Q: An asparagine flanked by glycines sits in a loop at the binding site of this target, an SMI1 / KNR4 family protein from Bacillota.

The target is: MTKNEMRNLLHNILELESKKLDMPSVSDWIRIEKKFNHRFSREFRFFIELMAEYDFPGEILNVSSGRTNGNDFIECTYDIERRHGEWEEGLIPFYSIGNGDFFCLLTNEEVNEVVYYYSHENSGIEKEADDFQEWLIQLPFFLR

The starting 64-residue minibinder is: MISPEEYRRLSLRERFRVVREALEEIVENDDEEGLVELAGLSKSPERFRRALAREYRRIKRRRQ

In silico complex, binder last:
Amino acid sequence: MTKNEMRNLLHNILELESKKLDMPSVSDWIRIEKKFNHRFSREFRFFIELMAEYDFPGEILNVSSGRTNGNDFIECTYDIERRHGEWEEGLIPFYSIGNGDFFCLLTNEEVNEVVYYYSHENSGIEKEADDFQEWLIQLPFFLR
Amino acid sequence: MISPEEYRRLSLRERFRVVREALEEIVENDDEEGLVELAGLSKSPERFRRALAREYRRIKRRRQ
């Protein structure tokens, strides 16, 4: 999926964000990939760039560190959840849906970005999509 | 508000919508105490309340 195709998908279901969010820098991407020993796909990178343009219900977690316009970021959220003791190592939260649950990636051989749903009620995960692009295609039905 | 039993029978999408709508109303009315009642839908109310409190502050900040 191209970035423009992804933008069109999001534009059809979301309103534009009224406040600019921080965009990840090259150094931000290097830092997070080193932390998780995971190479993010081009589709995931496009998604993080585009989430700054659209108003999502819940919160897409940002890659950039520091102060954002209301958005938390992946590294901080991961560290907080790990400190609570039940969060799986290598489970990368990327979308906080506002009820304590997350959509996540799980680090493995750096190839397929299987998307998981984390439930705070049982502290467990279930596979939601076979890769990130499949998750994106299903997103309009989830949000509708 | 629906009962916790009804809430747990909802699909993921339906739970998301119910919680989102309730939380937006709580923010609109500055009813931070309403978070406690909403958190009662979860089997893990303390974890839910913590997440809801974070979302409450985020939504309130974004509306300014």
């Amino acid at each position: 999926m191209t970035k423009n195709e992804m933008r069109n998908l999001l534009h059809n279901i979301l309103e534009l964000e009224s406040k600019k969010l921080d965009m990840p820098s090259v150094s931000d991407w290097i830092r997070i990939e080193k932390k998780f020993n995971h190479r993010f796909s081009r589709e995931f990178r496009f998604f993080i760039e585009l989430m700054a343009e659209y108003d999502f219900p819940g919160e897409i977690l940002n890659v950039s560190s520091g102060r954002t316009n209301g958005n938390d970021f992946i590294e901080c959220t991961y560290d907080i959840e790990r400190r609570h003791g039940e969060w799986e190592e290598g489970l990368i939260p990327f979308y906080s849906i506002g009820n304590g649950d997350f959509f996540c990636l799980l680090t493995n051989e750096e190839v397929n970005e299987v998307v998981y749903y984390y439930s705070h009620e049982n502290s467990g995960i279930e596979k939601e999509a076979d890769d990130f692009q499949e998750w994106l295609i299903q997103l309009p039905f989830f949000l509708r | 508000m629906i009962s916790p039993e009804e809430y747990r029978r909802l699909s993921l999408r339906e739970r998301f919508r119910v919680v989102r709508e309730a939380l937006e109303e709580i923010v609109e009315n500055d009813d931070e105490e309403g978070l406690v009642e909403l958190a009662g839908l979860s089997k893990s109310p303390e974890r839910f309340r913590r997440a809801l409190a974070r979302e409450y502050r985020r939504i309130k900040r974004r509306r300014q």

How do they meet?

A: That asparagine, target N99, lies against binder V19, F48 and A51. The binder's second and fourth helices supply most of the interface. All structures and outcomes here are computed predictions, with no measurement behind them.

Q: Binder E55, in the fourth helix, rests against target G98. Does E55L make the binder stickier?

A: No, it is predicted to be about equally sticky, so the starting design remains the incumbent. Leucine touches target G58, E59 and G98, and binder Y7 gains a hydrogen bond to target N99. The negative charge seems dispensable.

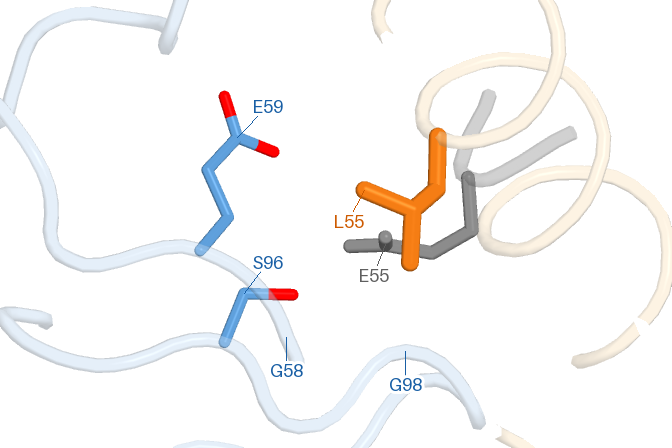
E55L beside target G58, E59 and G98, with the old side chain gray, the new one orange and target residues blue. In every panel, a dashed line is a polar contact in that particular model; the text goes by what most predictions agree on, which may be fewer bonds.

Q: In the second helix, binder L12 touches target Y117 and F142, while binder F16 meets target P57, I97, F142 and L143. With L12F and F16Q, would the complex be more or less stable?

A: About equally stable in the prediction, so neither is kept. The binder shifts, its F12 meeting target I97 and F142 and its Q16 hydrogen-bonding to the target I97 backbone. The new ring may partly replace the lost one.

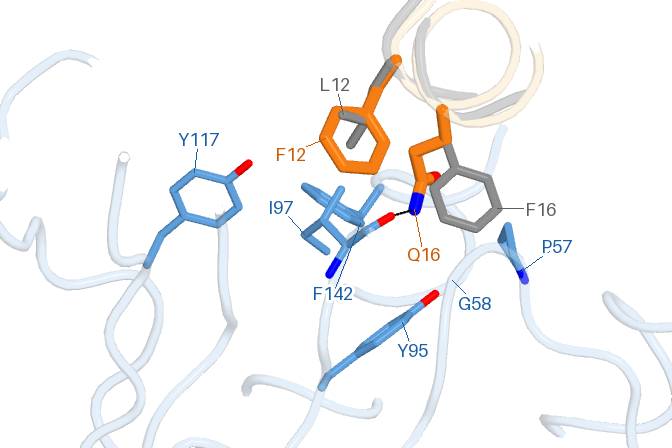
L12F and F16Q near target P57, I97, Y117 and F142, with the old binder laid onto the new pose.

Q: Binder K43, in a loop, touches target E121, and binder A51, in the fourth helix, touches target N99. Is binding enhanced by K43G with A51V?

A: No, predicted binding is diminished, and the mutant cannot be placed reliably. Branched valine might crowd the target loop, or glycine might loosen the binder's own, but the two effects are not separated.

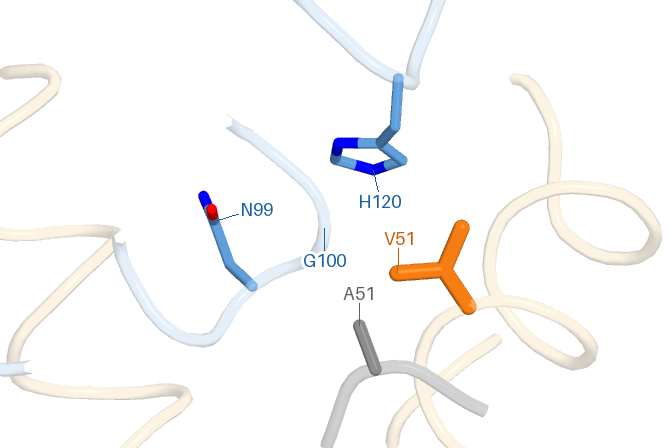
A51V beside target N99, G100 and H120.

Q: Binder R20, in the second helix, leans on target P57. Does R20Q make the binder stickier?

A: No, about equally sticky as modelled, and it is set aside. Glutamine only grazes target I97 and G98, and binder F16 loses target L143. Arginine apparently contributes little in this setting.

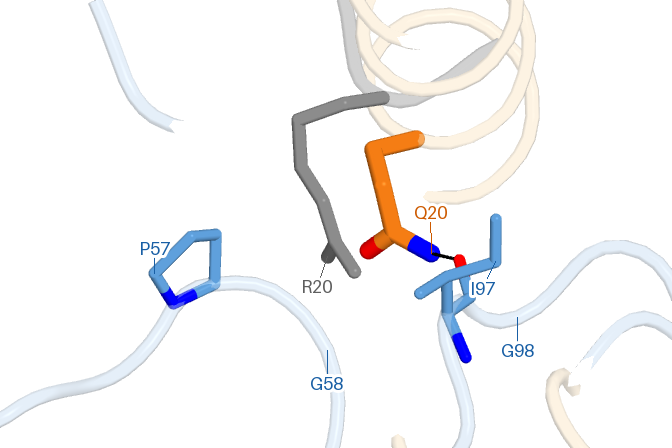
R20Q near target P57, I97 and G98.

Q: If A51G removed the binder methyl group that touches target N99, would the complex be more or less stable?

A: Its computed stability is about the same, so alanine stays. Glycine just brushes target G98, suggesting that the methyl contact is worth little.

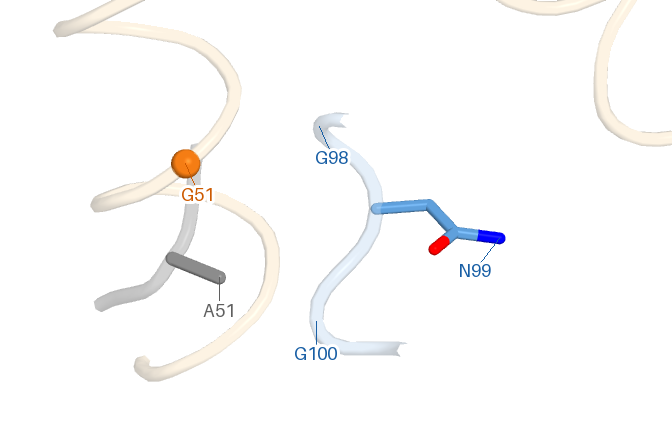
A51G beside target G98, N99 and G100.

Q: Binder R20 contacts target P57, and binder R50, in the fourth helix, scarcely reaches target H84. Is binding enhanced by R20L with R50K?

A: No, it is predicted to be diminished. No dependable arrangement of the complex emerges, so contacts cannot explain the loss or assign it to either mutation.

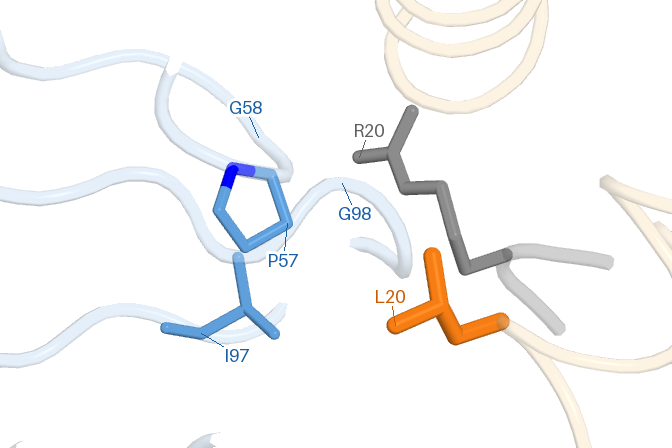
R20L near target P57, G58 and I97.

Q: Binder L12 lies against target Y117 and F142, while R15, on the same binder helix, has no consistent partner. Does L12P with R15K make the binder stickier?

A: Yes, far stickier by prediction, and this mutant becomes the incumbent. Proline keeps target Y117, and lysine skims target N99, D101, Y117 and S119. Binder R20 gains a hydrogen bond to the target L143 backbone. Proline may stiffen the start of the helix and help seat it, though the credit belongs to the pair.

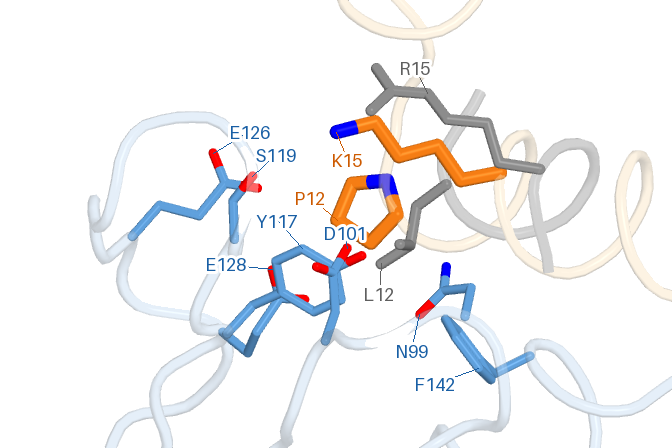
L12P and R15K among target N99, D101, Y117 and F142.

Q: Binder K15 makes only those glancing contacts. With K15Y, would the complex be more or less stable?

A: Far less stable, according to the prediction, with no trustworthy placement of the binder. A rigid ring may not fit where flexible lysine or arginine can.

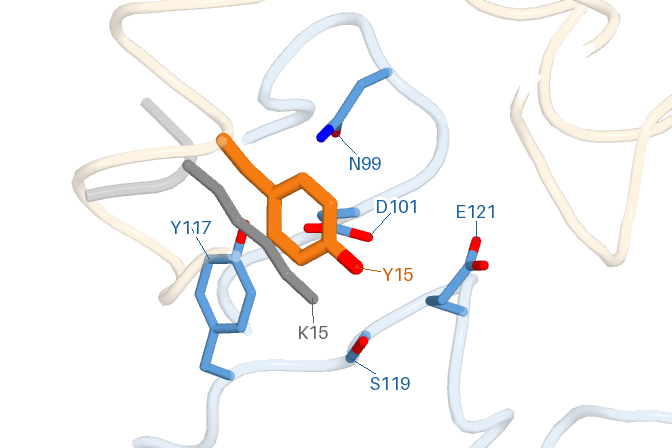
K15Y near target N99, D101, Y117 and S119.

Q: Binder R20 now hydrogen-bonds to the backbone of target L143 and R144. Is binding enhanced by R20Q in this incumbent?

A: Yes, predicted binding is enhanced, and the mutation is kept. Glutamine lightly touches target P57 and I97, while binder R17 takes up a bond to the target L143 backbone. The same mutation is neutral in the starting design, so its value probably depends on how the helix sits.

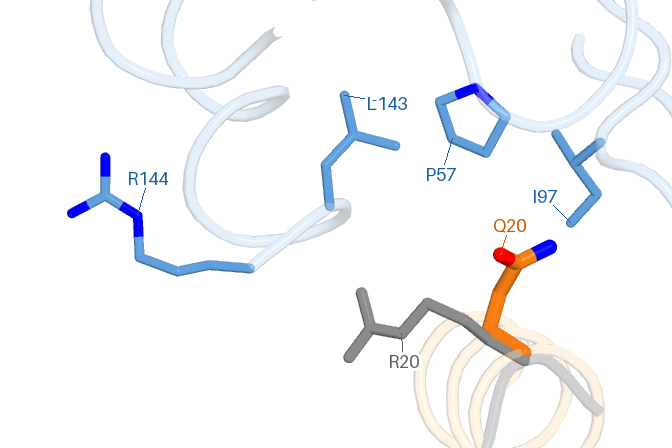
R20Q among target P57, I97, L143 and R144.

Q: Binder F48, in the fourth helix, rests on target N99. Does F48M make the binder stickier?

A: Yes, stickier as computed, and it joins the incumbent. Methionine reaches target H120 as well as N99, and binder Q20 gains a hydrogen bond to the target I97 backbone. A flexible nonpolar chain may follow these loops better than a flat ring.

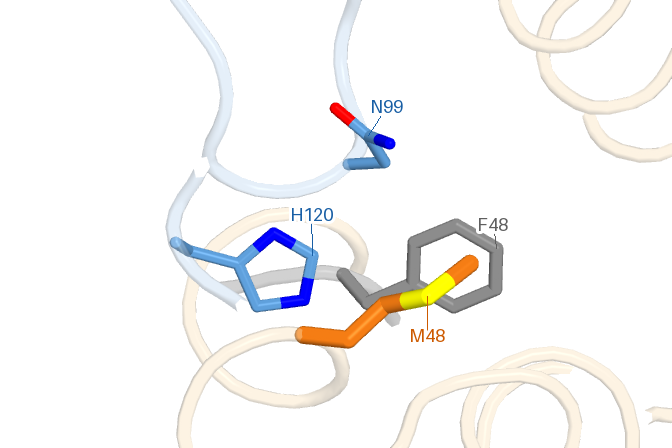
F48M beside target N99 and H120.

Q: Binder R13, in the second helix, lies against target F141 and F142 and bonds to the F141 backbone. Binder A51 touches target N99. With R13L and A51K, would the complex be more or less stable?

A: It is expected to be far less stable. Leucine meets target F103 and F142, while lysine contacts target N99 and G100 and forms a salt bridge with E81. Lodging a long, charged chain against that loop may cost more than the bridge returns, but either mutation could be responsible.

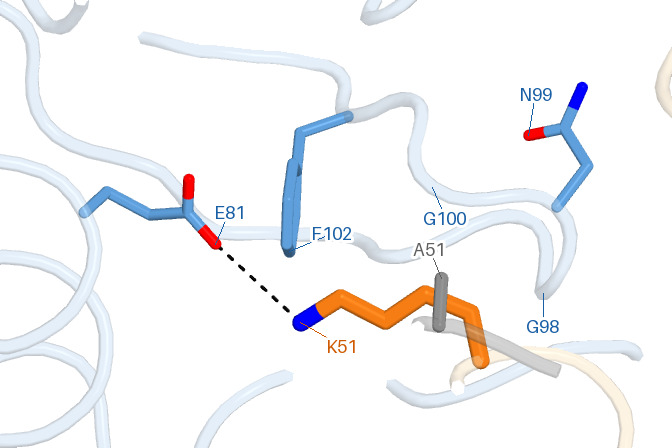
A51K near target E81, N99 and G100.

Q: Suppose R13L, replacing that arginine beside target F141 and F142, comes with K43G instead. Binder K43 touches target E121 and bonds to it through its own backbone. Is binding enhanced?

A: No, modelled binding is essentially unaltered, and neither is adopted. Leucine contacts target F103, Q138 and F142, and glycine preserves the backbone bond. Their tolerance here points toward the larger residues at binder position 51 as the likely trouble in both earlier pairs.

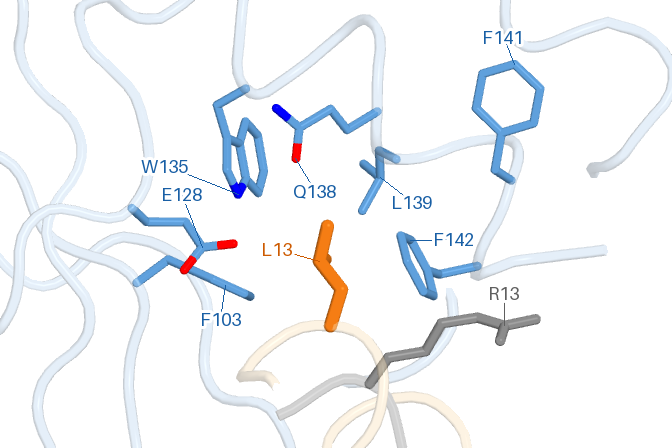
R13L among target F103, Q138, F141 and F142.

Q: Binder Q20 hydrogen-bonds to the target I97 backbone. Does Q20H make the binder stickier?

A: No, about equally sticky in the prediction, so glutamine stays. Histidine keeps the bond and touches target P57, suggesting that either polar side chain can serve.

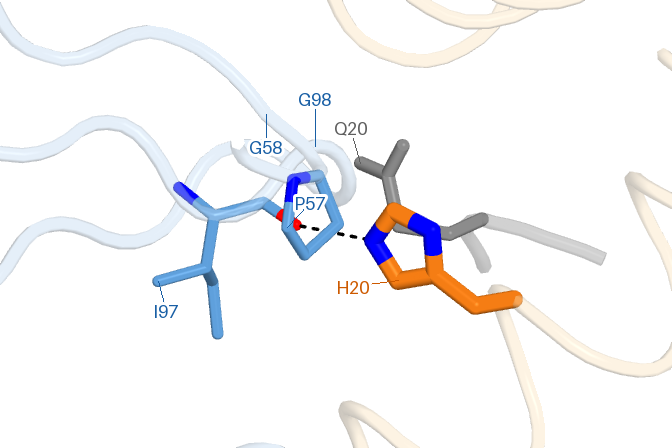
Q20H near target P57, G58 and I97.

Q: Binder F16 nestles among target P57, G58, I97, F142 and L143. With F16Y, would the complex be more or less stable?

A: Less stable, as modelled. Tyrosine retains target I97, F142 and L143 but loses P57 and G58. Since smaller glutamine is tolerated alongside L12F, the difficulty may be fitting the added hydroxyl more than polarity alone.

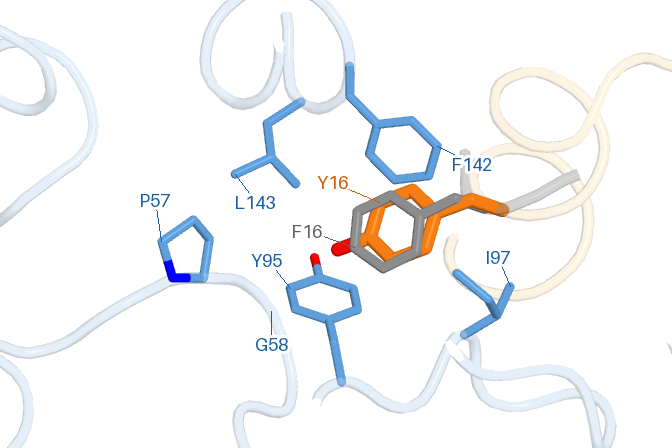
F16Y among target P57, G58, I97, F142 and L143.

Q: Binder L52, in the fourth helix, hardly contacts target G98 and N99. Is binding enhanced by L52H?

A: No, computed binding is greatly diminished. Histidine grazes target N99, the binder shifts, and its R13, F16 and V19 each lose packing. Leucine may support the binder's own helices in a way that polar histidine cannot.

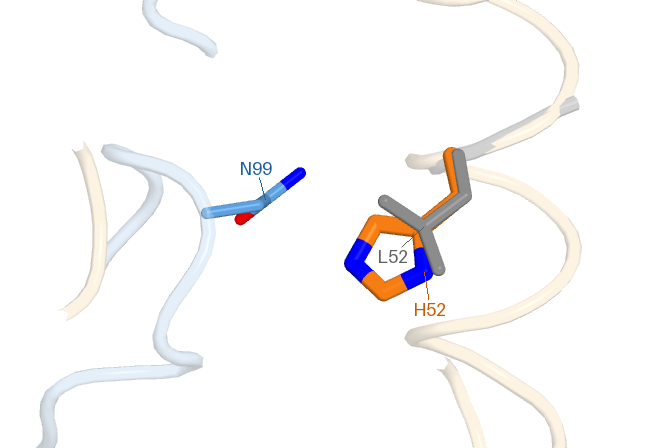
L52H beside target N99, with the old binder laid onto the new pose.

Q: Binder R17, in the second helix, brushes target R144. Binder R62, in the fourth, forms salt bridges with target E17 and D55 and bonds to the N69 backbone. Does R17E with R62A make the binder stickier?

A: No, it is predicted to be less sticky. The new glutamate still only brushes target R144, and alanine has no lasting contact. Losing the salt bridges is a plausible cause, though neither mutation is isolated.

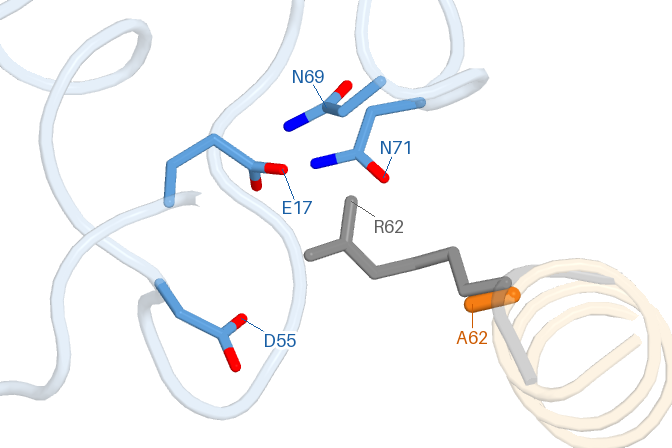
R62A near target E17, D55 and N69.

Q: Binder R13 still lies against target F141 and F142. With R13Y, would the complex be more or less stable?

A: More stable by prediction, making this mutant the incumbent. Tyrosine settles among target F103, E128, W135, Q138, L139 and F142, hydrogen-bonding to both the side chain and backbone of W135. Its ring probably fills this largely nonpolar pocket while its hydroxyl supplies bonds that leucine cannot.

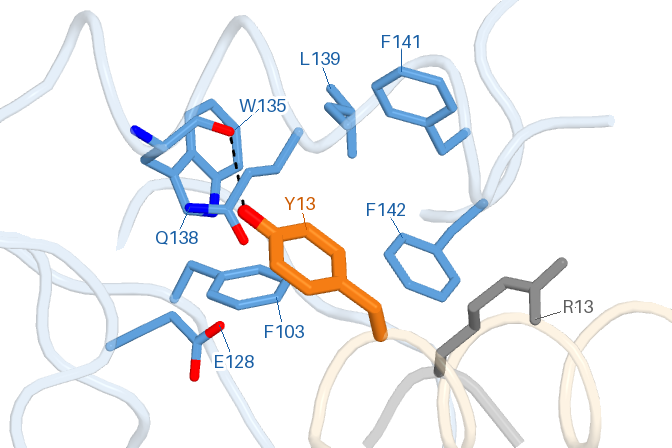
R13Y among target F103, E128, W135, Q138, L139 and F142.

Q: Binder R58, in the fourth helix, lies along target G58 and E59 and bonds to the G58 backbone. Is binding enhanced by R58F?

A: No, predicted binding is sharply diminished. Phenylalanine touches target E59, G70 and N71 but cannot make that hydrogen bond. Exposed backbone beside an acidic residue likely suits a positively charged donor better.

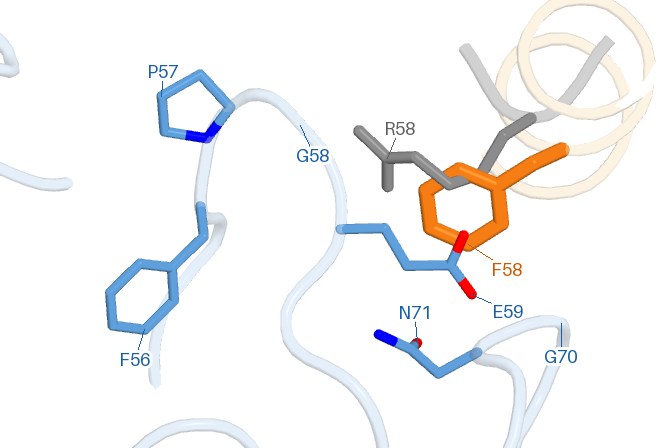
R58F near target G58, E59, G70 and N71.

Q: Which design comes out best overall?

A: The one carrying L12P, R13Y, R15K, R20Q and F48M, predicted to bind far better than the start, with a confidently modelled interface.

Its sequence is: MISPEEYRRLSPYEKFRVVQEALEEIVENDDEEGLVELAGLSKSPERMRRALAREYRRIKRRRQ

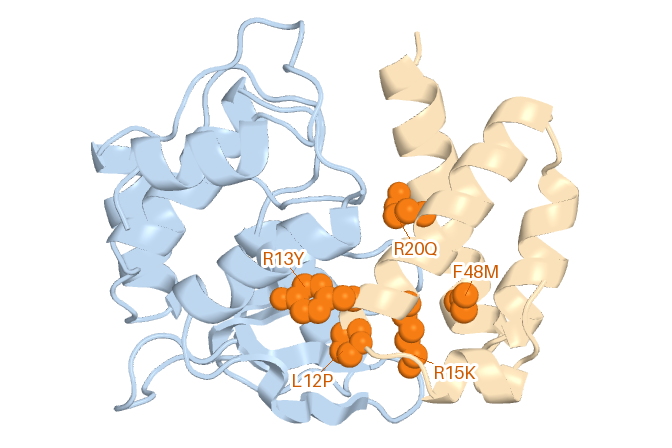
The whole final complex, with the target pale blue, the binder pale orange and side chains that differ from the start as orange spheres.

Q: What does this target want from a binder?

A: On the binder's second helix, the predictions favor tyrosine at 13 for the pocket around target W135, and phenylalanine at 16 against target P57, I97 and L143. They also favor proline at 12 paired with lysine at 15 and, in that setting, glutamine or histidine at 20 to bond with the target backbone.

On the fourth helix, they favor flexible methionine at 48 and a small residue at 51, both beside target N99, with leucine retained at 52. Arginine suits 58, where it bonds to the target backbone, and probably 62, where it pairs with target E17 and D55.

They argue against tyrosine at binder positions 15 and 16, histidine at 52 and phenylalanine at 58. Less certainly, because the evidence comes from paired mutations, they discourage adding bulk at 51 or removing the positive charge at 62.